# Mutating a minibinder against SecB

The target is the preprotein translocase subunit SecB from Eubacteriales.

Target sequence: MDIKDIRSSLQMKNFCFSKFSFVRDKVIKNGELNADIKKNIIPIGKHEYNVILTTTIEKDDMNIELVAEAQFLYESEDYSREESIINTNTVAIMFPFIRSQVTLLTSQPGMAPIILPPINTQKLK

Starting binder sequence: QEEEEEEELRAKLLPFEGSSGHILTEILYDAYNVAFAMENMTREQKEEMLRLFLEELEKFSPLISEEDREKIKEILREIFQ

Predicted starting complex, target first:
């Protein structure tokens, strides 16, 4: 099989945010913005996965936890890349919605909105 | 290198442009990355992703001029055509 002719698609379904918490402390903490994303990938069928991304953000007077979930189906003529695709491309697809949700939720009176920077999904472990 | 190019882009987009300009740039960057990550999208997947990104843009409509919003819509349609 000629690798350059391999057809594949990664389909996302049922994207949702399953948990959101926003806690703001009255006590001002000295500190910088700390953001972390953890992934949990659960096989749920043949070439089908539930991907759960948990984003945590801490800053001076607040803590945010945001859990995003979606189901992915990988269809391909050659499944040799499946593990790599599921571990990296799913995050790249889900991240934009996480970023915008964080910005929306932090667009409140008396604070500056938080805009998460772009990520390199190959470095996210 | 990819890291050097990514860092340079972020420096150009960071706080000297204000929050609304940053939001618009991030939406476009994300759309390009999603299109790349989904590989050979079907027409239905392209339409769904375009709908999702247009909804993202609309969430920020109070912060964005109508002119900028229409320009971004045009680019999004091009990405997912």
């Amino acid at each position: 099989m000629d690798i350059k002719d391999i057809r594949s698609s990664l389909q996302m379904k049922n994207f949702c945010f399953s948990k959101f918490s926003f806690v703001r402390d009255k006590v001002i903490k000295n500190g910088e913005l700390n953001a972390d994303i953890k992934k949990n990938i659960i096989p749920i069928g043949k070439h089908e996965y539930n991907v759960i991304l948990t984003t945590t953000i801490e800053k001076d007077d607040m803590n945010i936890e945001l859990v995003a979930e979606a189901q992915f189906l990988y269809e391909s003529e050659d499944y040799s890349r499946e593990e790599s695709i599921i571990n990296t491309n799913t995050v790249a697809i889900m991240f934009p919605f996480i970023r915008s949700q964080v910005t929306l939720l932090t667009s409140q009176p008396g604070m500056a909105p938080i805009i998460l920077p772009p990520i390199n999904t190959q470095k996210l472990k | 290198q990819e890291e050097e190019e990514e860092e340079e882009l972020r420096a150009k987009l960071l706080p000297f442009e204000g929050s609304s300009g940053h939001i618009l740039t991030e939406i476009l960057y994300d759309a390009y990355n999603v299109a790349f990550a989904m590989e050979n999208m079907t027409r239905e997947q392209k339409e769904e992703m375009l709908r999702l990104f247009l909804e993202e843009l609309e969430k920020f409509s109070p912060l964005i001029s109508e002119e900028d919003r229409e320009k971004i819509k045009e680019i999004l349609r091009e990405i997912f055509q």

All structures and effects on binding described here are computed predictions, not laboratory measurements.

## Asp30Val

I'd call Asp30Val a loser for predicted binding. Asp30, in binder helix 3, rests against target Pro96 and forms a salt bridge with target Arg99. Valine cannot pair with that charge, which may be why the variant has no reliable pose. The starting design remains the baseline.

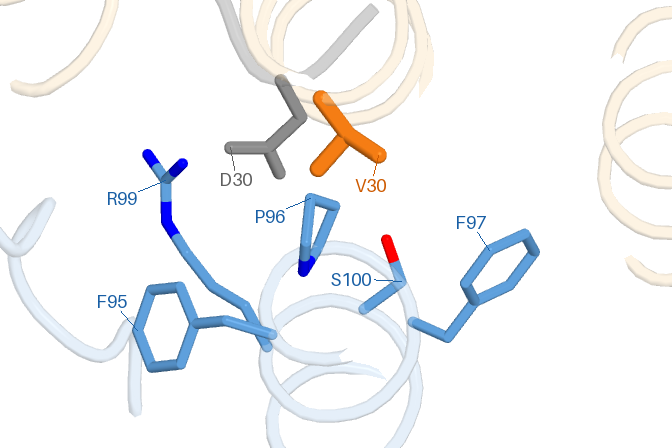
Asp30Val near target Pro96 and Arg99, with the old side chain gray, the new one orange and target residues blue. These views use one predicted model apiece and draw its polar contacts as dashes; only those that persist from model to model count as bonds in the text.

## Glu26Gln

The predicted effect of Glu26Gln on binding is favorable. This helix 3 residue still touches target Arg99, but gives up its salt bridge and hydrogen bond there, along with its contact with target Pro118. The binder also shifts, and the lost contacts do not explain the gain. This variant becomes the baseline.

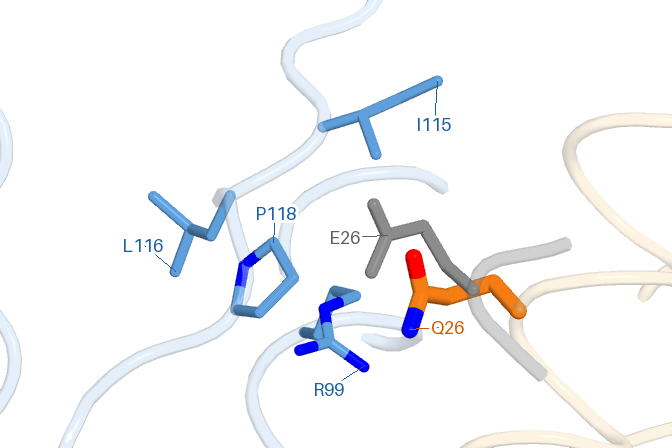
Glu26Gln near target Arg99, Ile115 and Pro118.

## Asn40Thr + Gln45Leu

Modeling suggests that the binder loses affinity with Asn40Thr + Gln45Leu. Binder loop residue 40 switches its backbone hydrogen bond from target Ser8 to Leu10. In helix 4, leucine packs against target Met12 but cannot supply glutamine's hydrogen bond to that residue's backbone. Either disturbance could be responsible, and neither mutation is kept.

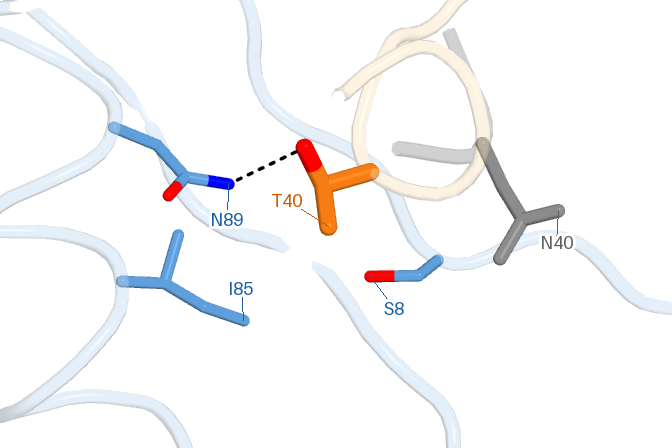
Asn40Thr near target Ser8, Ile85 and Asn89, with the old binder laid onto the new pose.

## Phe53Glu

In the Phe53Glu variant, the modeled interaction is greatly weakened. Phe53, in binder helix 4, lies against target Pro96 and Phe97. Burying a charge on this nonpolar patch is probably costly, and no credible complex emerges. Phenylalanine stays.

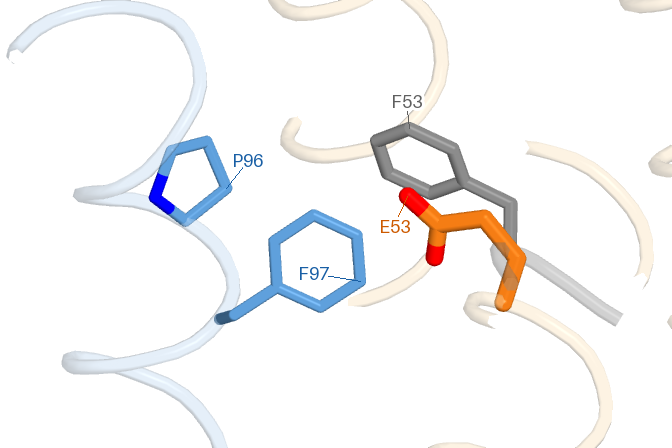
Phe53Glu beside target Pro96 and Phe97.

## Ala37Ile + Asn40Trp

As a result of Ala37Ile + Asn40Trp, predicted affinity falls. Binder residue 37, in helix 3, loses contact with target Ile93 and its backbone hydrogen bond to Asn89. Binder Trp40 touches target Arg7 but no longer bonds to Ser8. Either larger side chain might disturb the backbone alignment, and both are dropped.

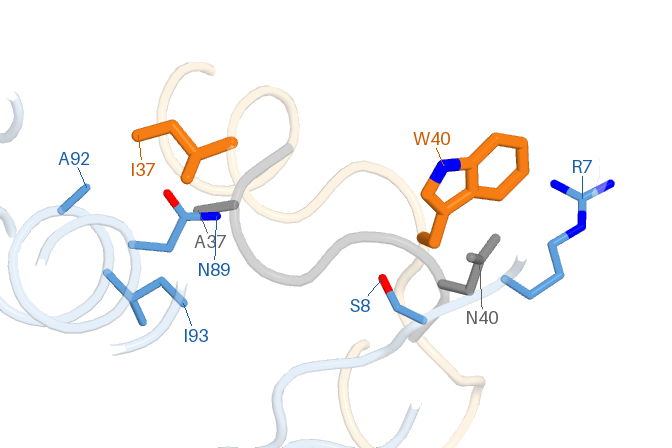
Ala37Ile + Asn40Trp near target Arg7, Ser8, Asn89 and Ile93.

## Ala37Leu + Leu52Met

I'd call Ala37Leu + Leu52Met a winner for predicted binding. Binder Leu37 loses the hydrogen bond to target Asn89 but packs against Ala92 as well as Asn89 and Ile93. In helix 4, flexible Met52 reaches target Met12 and Phe15 while retaining Phe97. Fuller hydrophobic packing is a plausible cause, though the credit cannot be divided. Both mutations join the baseline.

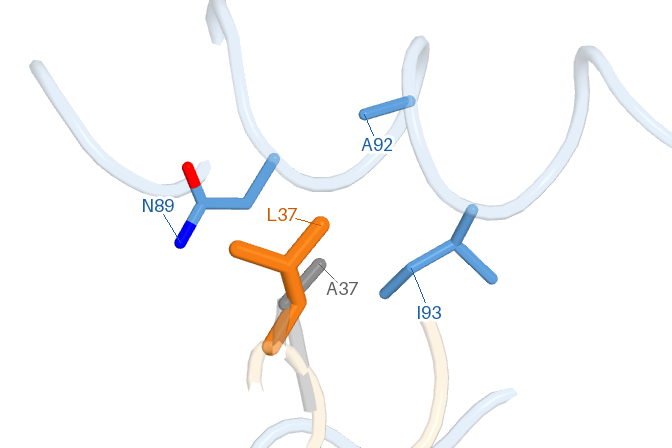
Ala37Leu beside target Asn89, Ala92 and Ile93.

## Glu39Gly

Glu39Gly has a favorable computed effect on binding. The binder's loop glutamate hydrogen-bonds to target Ser8, whereas glycine only grazes it. The contacts do not account for the gain, though glycine may let the loop turn with less strain. It is carried forward.

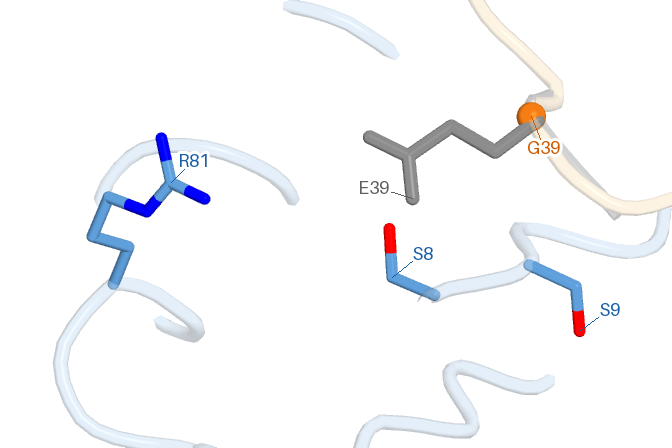
Glu39Gly near target Ser8, Ser9 and Arg81.

## Gln26Tyr

Modeling suggests that Gln26Tyr costs the binder affinity. The ring keeps glutamine's contact with target Arg99 and adds Ile115 and Pro118, so the contacts leave the loss unexplained. Touching more of the target need not improve a design, and Gln26 stays.

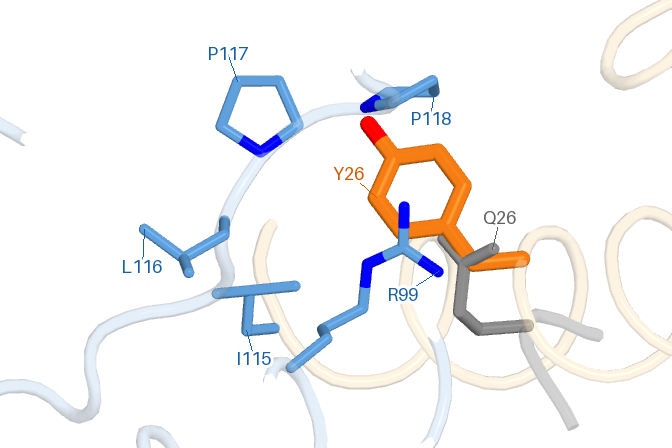
Gln26Tyr near target Arg99, Ile115 and Pro118.

## Leu13Asp + Met38Gly

In the Leu13Asp + Met38Gly variant, the predicted interaction is much weaker. Binder residue 38, in helix 3, keeps its backbone hydrogen bond with target Leu10 but loses its packing against Gln11 and Ile93. Binder residue 13 has no consistent target contact in either form, although aspartate could destabilize helix 2. The baseline is unchanged.

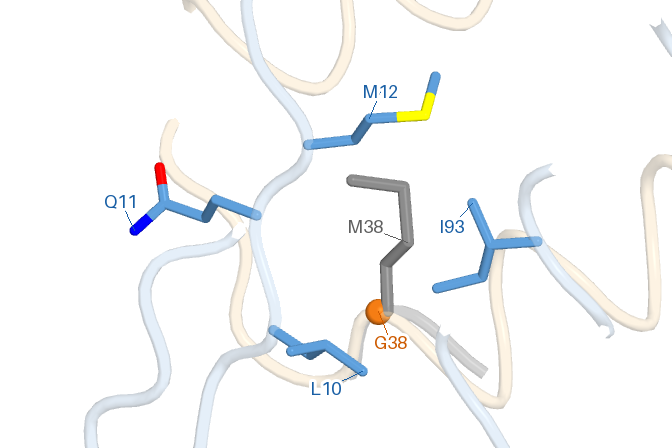
Met38Gly near target Leu10, Gln11 and Ile93.

## Gln26Glu

As a result of Gln26Glu, predicted affinity is neither gained nor lost. The reversal replaces simple packing against target Arg99 with a salt bridge, to no clear benefit. Glutamine's earlier advantage may therefore depend on the surrounding sequence or pose. The baseline keeps Gln26.

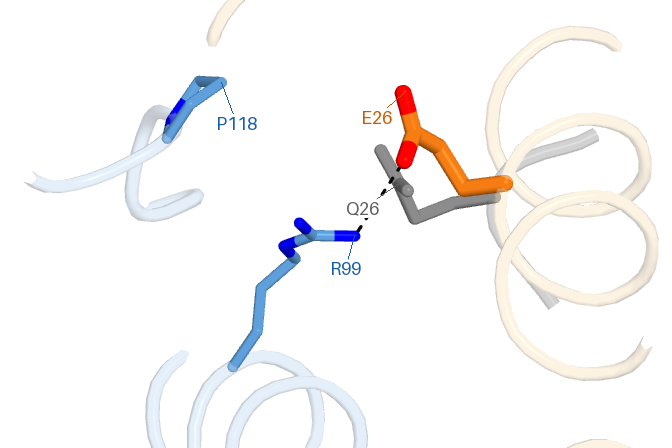
Gln26Glu near target Arg99 and Pro118.

## Phe16Leu + Glu56Tyr

I'd call Phe16Leu + Glu56Tyr a winner for modeled binding. In binder helix 2, Leu16 meets target Pro113 and Ile115, where phenylalanine has no lasting contact. In helix 4, Tyr56 trades glutamate's hydrogen bond to target Ser100 for broader packing across Pro96, Phe97 and Ser100. Both seem to suit these largely nonpolar surfaces, and they enter the baseline together.

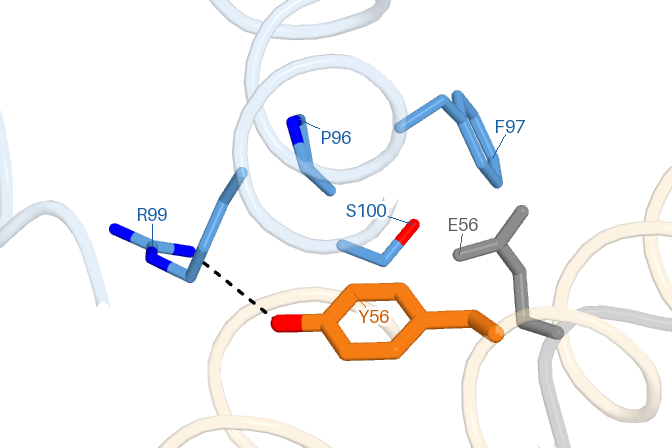
Glu56Tyr beside target Pro96, Phe97 and Ser100.

## Lys12Val + Met38His

The predicted effect of Lys12Val + Met38His on binding is strongly unfavorable. The binder's loop residue Lys12 lies against target Ala35 and Pro117, while the shorter valine only brushes Ile115. Binder His38 still contacts target Leu10 and Ile93 but loses Gln11. Reduced packing at either site may contribute, and both mutations are discarded.

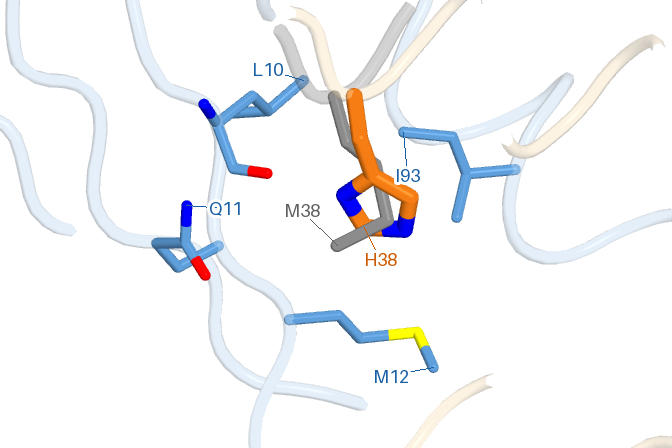
Met38His near target Leu10, Gln11 and Ile93.

## Gly39Leu + Asn40Thr

Modeling suggests that affinity drops with Gly39Leu + Asn40Thr. Binder Leu39 adds packing against target Ser8 and Ser9, and binder Thr40 keeps the backbone pairing with Ser8. However, the pose moves and binder Met38 loses target Gln11, perhaps because the loop is less pliable. The baseline stands.

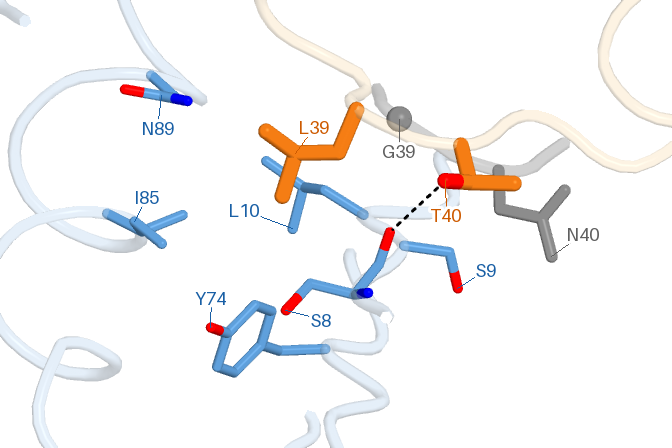
Gly39Leu + Asn40Thr near target Ser8, Ser9 and Leu10.

## Asn33Leu + Phe53Val

In the Asn33Leu + Phe53Val variant, the modeled interaction is severely weakened, and the binder cannot be placed with confidence. Asn33, in binder helix 3, has no regular target contact to lose. Valine is probably too short to replace the ring against target Pro96 and Phe97, though its effect is not isolated. Neither mutation is kept.

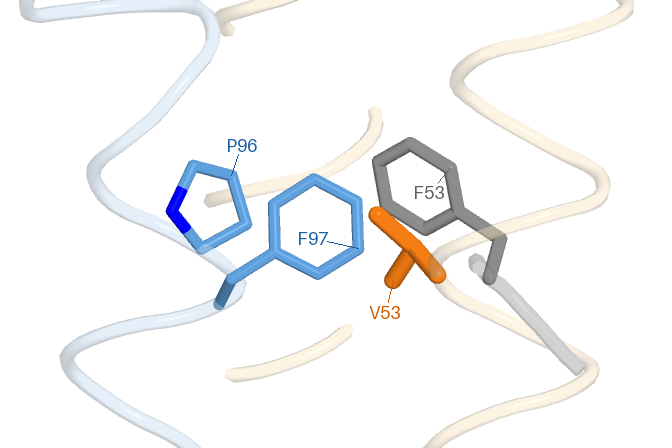
Phe53Val beside target Pro96 and Phe97.

## His22Gln

His22Gln leaves predicted affinity about where it is. Neither side chain at this helix 3 position consistently touches the target, which probably explains the tolerance despite a shift in pose. The baseline retains histidine.

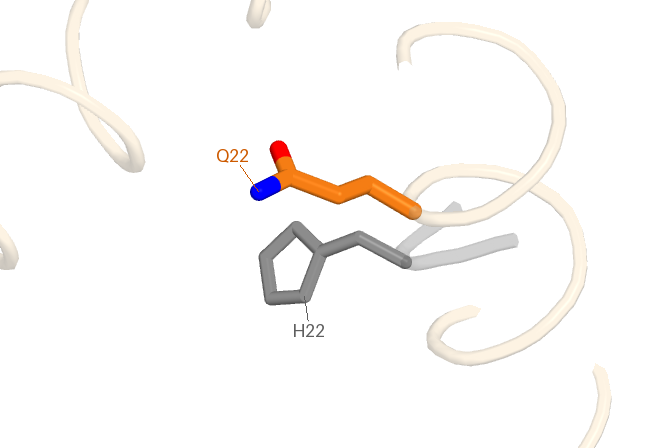
His22Gln, with no target residue close enough to be drawn.

## Leu16Trp

I'd call Leu16Trp a loser for predicted binding. Tryptophan keeps target Ile115 but loses Pro113 as the binder moves. Given phenylalanine's earlier lack of contact, this site seems to accommodate leucine better than a large ring. Leu16 stays.

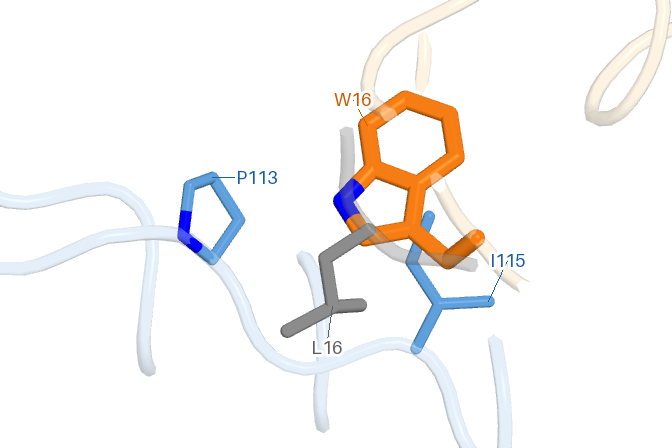
Leu16Trp near target Pro113 and Ile115, with the old binder laid onto the new pose.

## Leu9His + Phe53Asn

The computed effect of Leu9His + Phe53Asn on binding is highly unfavorable, and no dependable pose remains. Leu9, in binder helix 1, only skims target Leu33. The likelier cause is a small polar group replacing the ring against target Pro96 and Phe97, although the two mutations are not separated. Both are rejected.

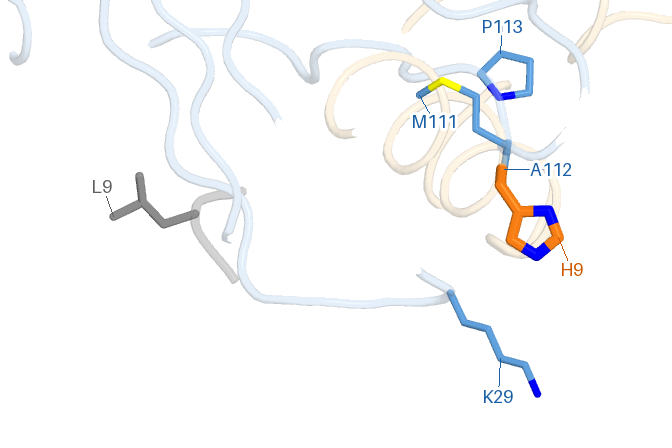
Leu9His near target Lys29, Met111 and Pro113, with the variant laid onto the earlier design's pose.

## Met38Ile

Modeling suggests that the binder loses affinity upon Met38Ile. The backbone bond to target Leu10 and the packing against Ile93 survive, but this side chain no longer touches target Gln11. Branched isoleucine seems to lack methionine's reach, so Met38 stays.

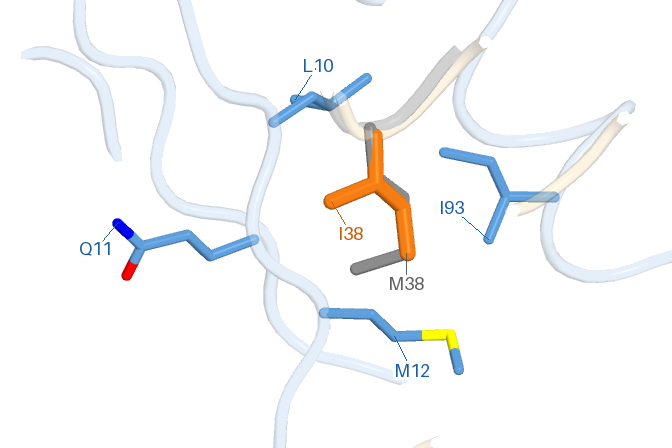
Met38Ile near target Leu10, Gln11 and Ile93.

## Met52Ile

In the Met52Ile variant, the predicted interaction is far weaker. Isoleucine retains target Phe97 but loses Met12 and Phe15, while binder Phe53 and Tyr56 both slip off target Pro96. Leucine here also reaches only Phe97, suggesting that length and shape matter beyond hydrophobicity. The baseline keeps Met52.

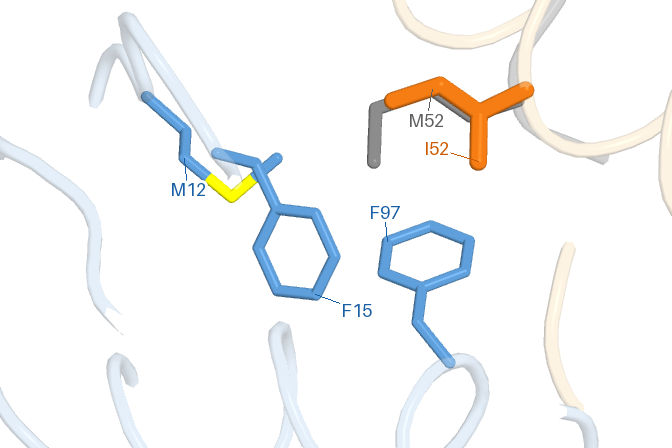
Met52Ile beside target Met12, Phe15 and Phe97.

## The resulting design

The best design combines Phe16Leu + Glu26Gln + Ala37Leu + Glu39Gly + Leu52Met + Glu56Tyr. It is predicted to bind far better than the starting binder, with a confidently modeled interface.

Final sequence: QEEEEEEELRAKLLPLEGSSGHILTQILYDAYNVAFLMGNMTREQKEEMLRMFLEYLEKFSPLISEEDREKIKEILREIFQ

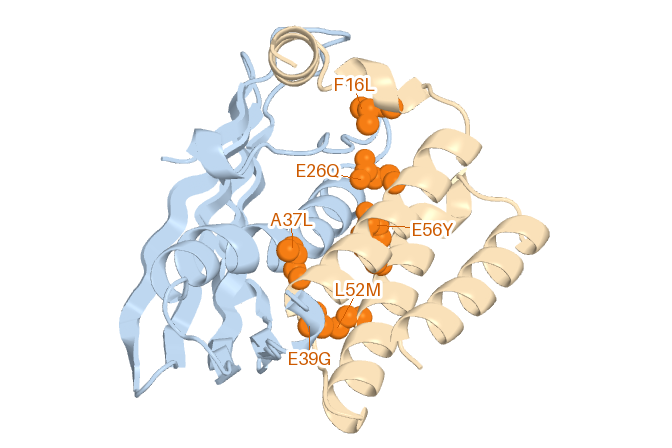
The final complex, with the target pale blue, the binder pale orange and side chains that differ from the start as orange spheres.

## What SecB wants from a binder

The predictions favor a hydrophobic face on binder helix 4. Phe53 and Tyr56 cover target Pro96 and Phe97, while long, unbranched Met52 reaches target Met12 and Phe15. On binder helix 3, they favor acidic Asp30 opposite target Arg99, Leu37 against target Ala92 and Ile93, and Met38 spanning target Gln11 and Ile93.

Toward the edges, the favored design pairs the backbones of binder Met38 and Asn40 with target Leu10 and Ser8, places glycine at binder position 39, and sets binder Leu16 against target Pro113 and Ile115. The evidence for binder Leu37 and Tyr56 comes only from paired mutations.

In the binder, the predictions argue against replacing Phe53, putting valine at 30, or exchanging the methionine at 38 or 52 for isoleucine. They also disfavor tryptophan at 16 and tyrosine at 26, and every variant that replaces Asn40 fares worse, though always alongside another mutation.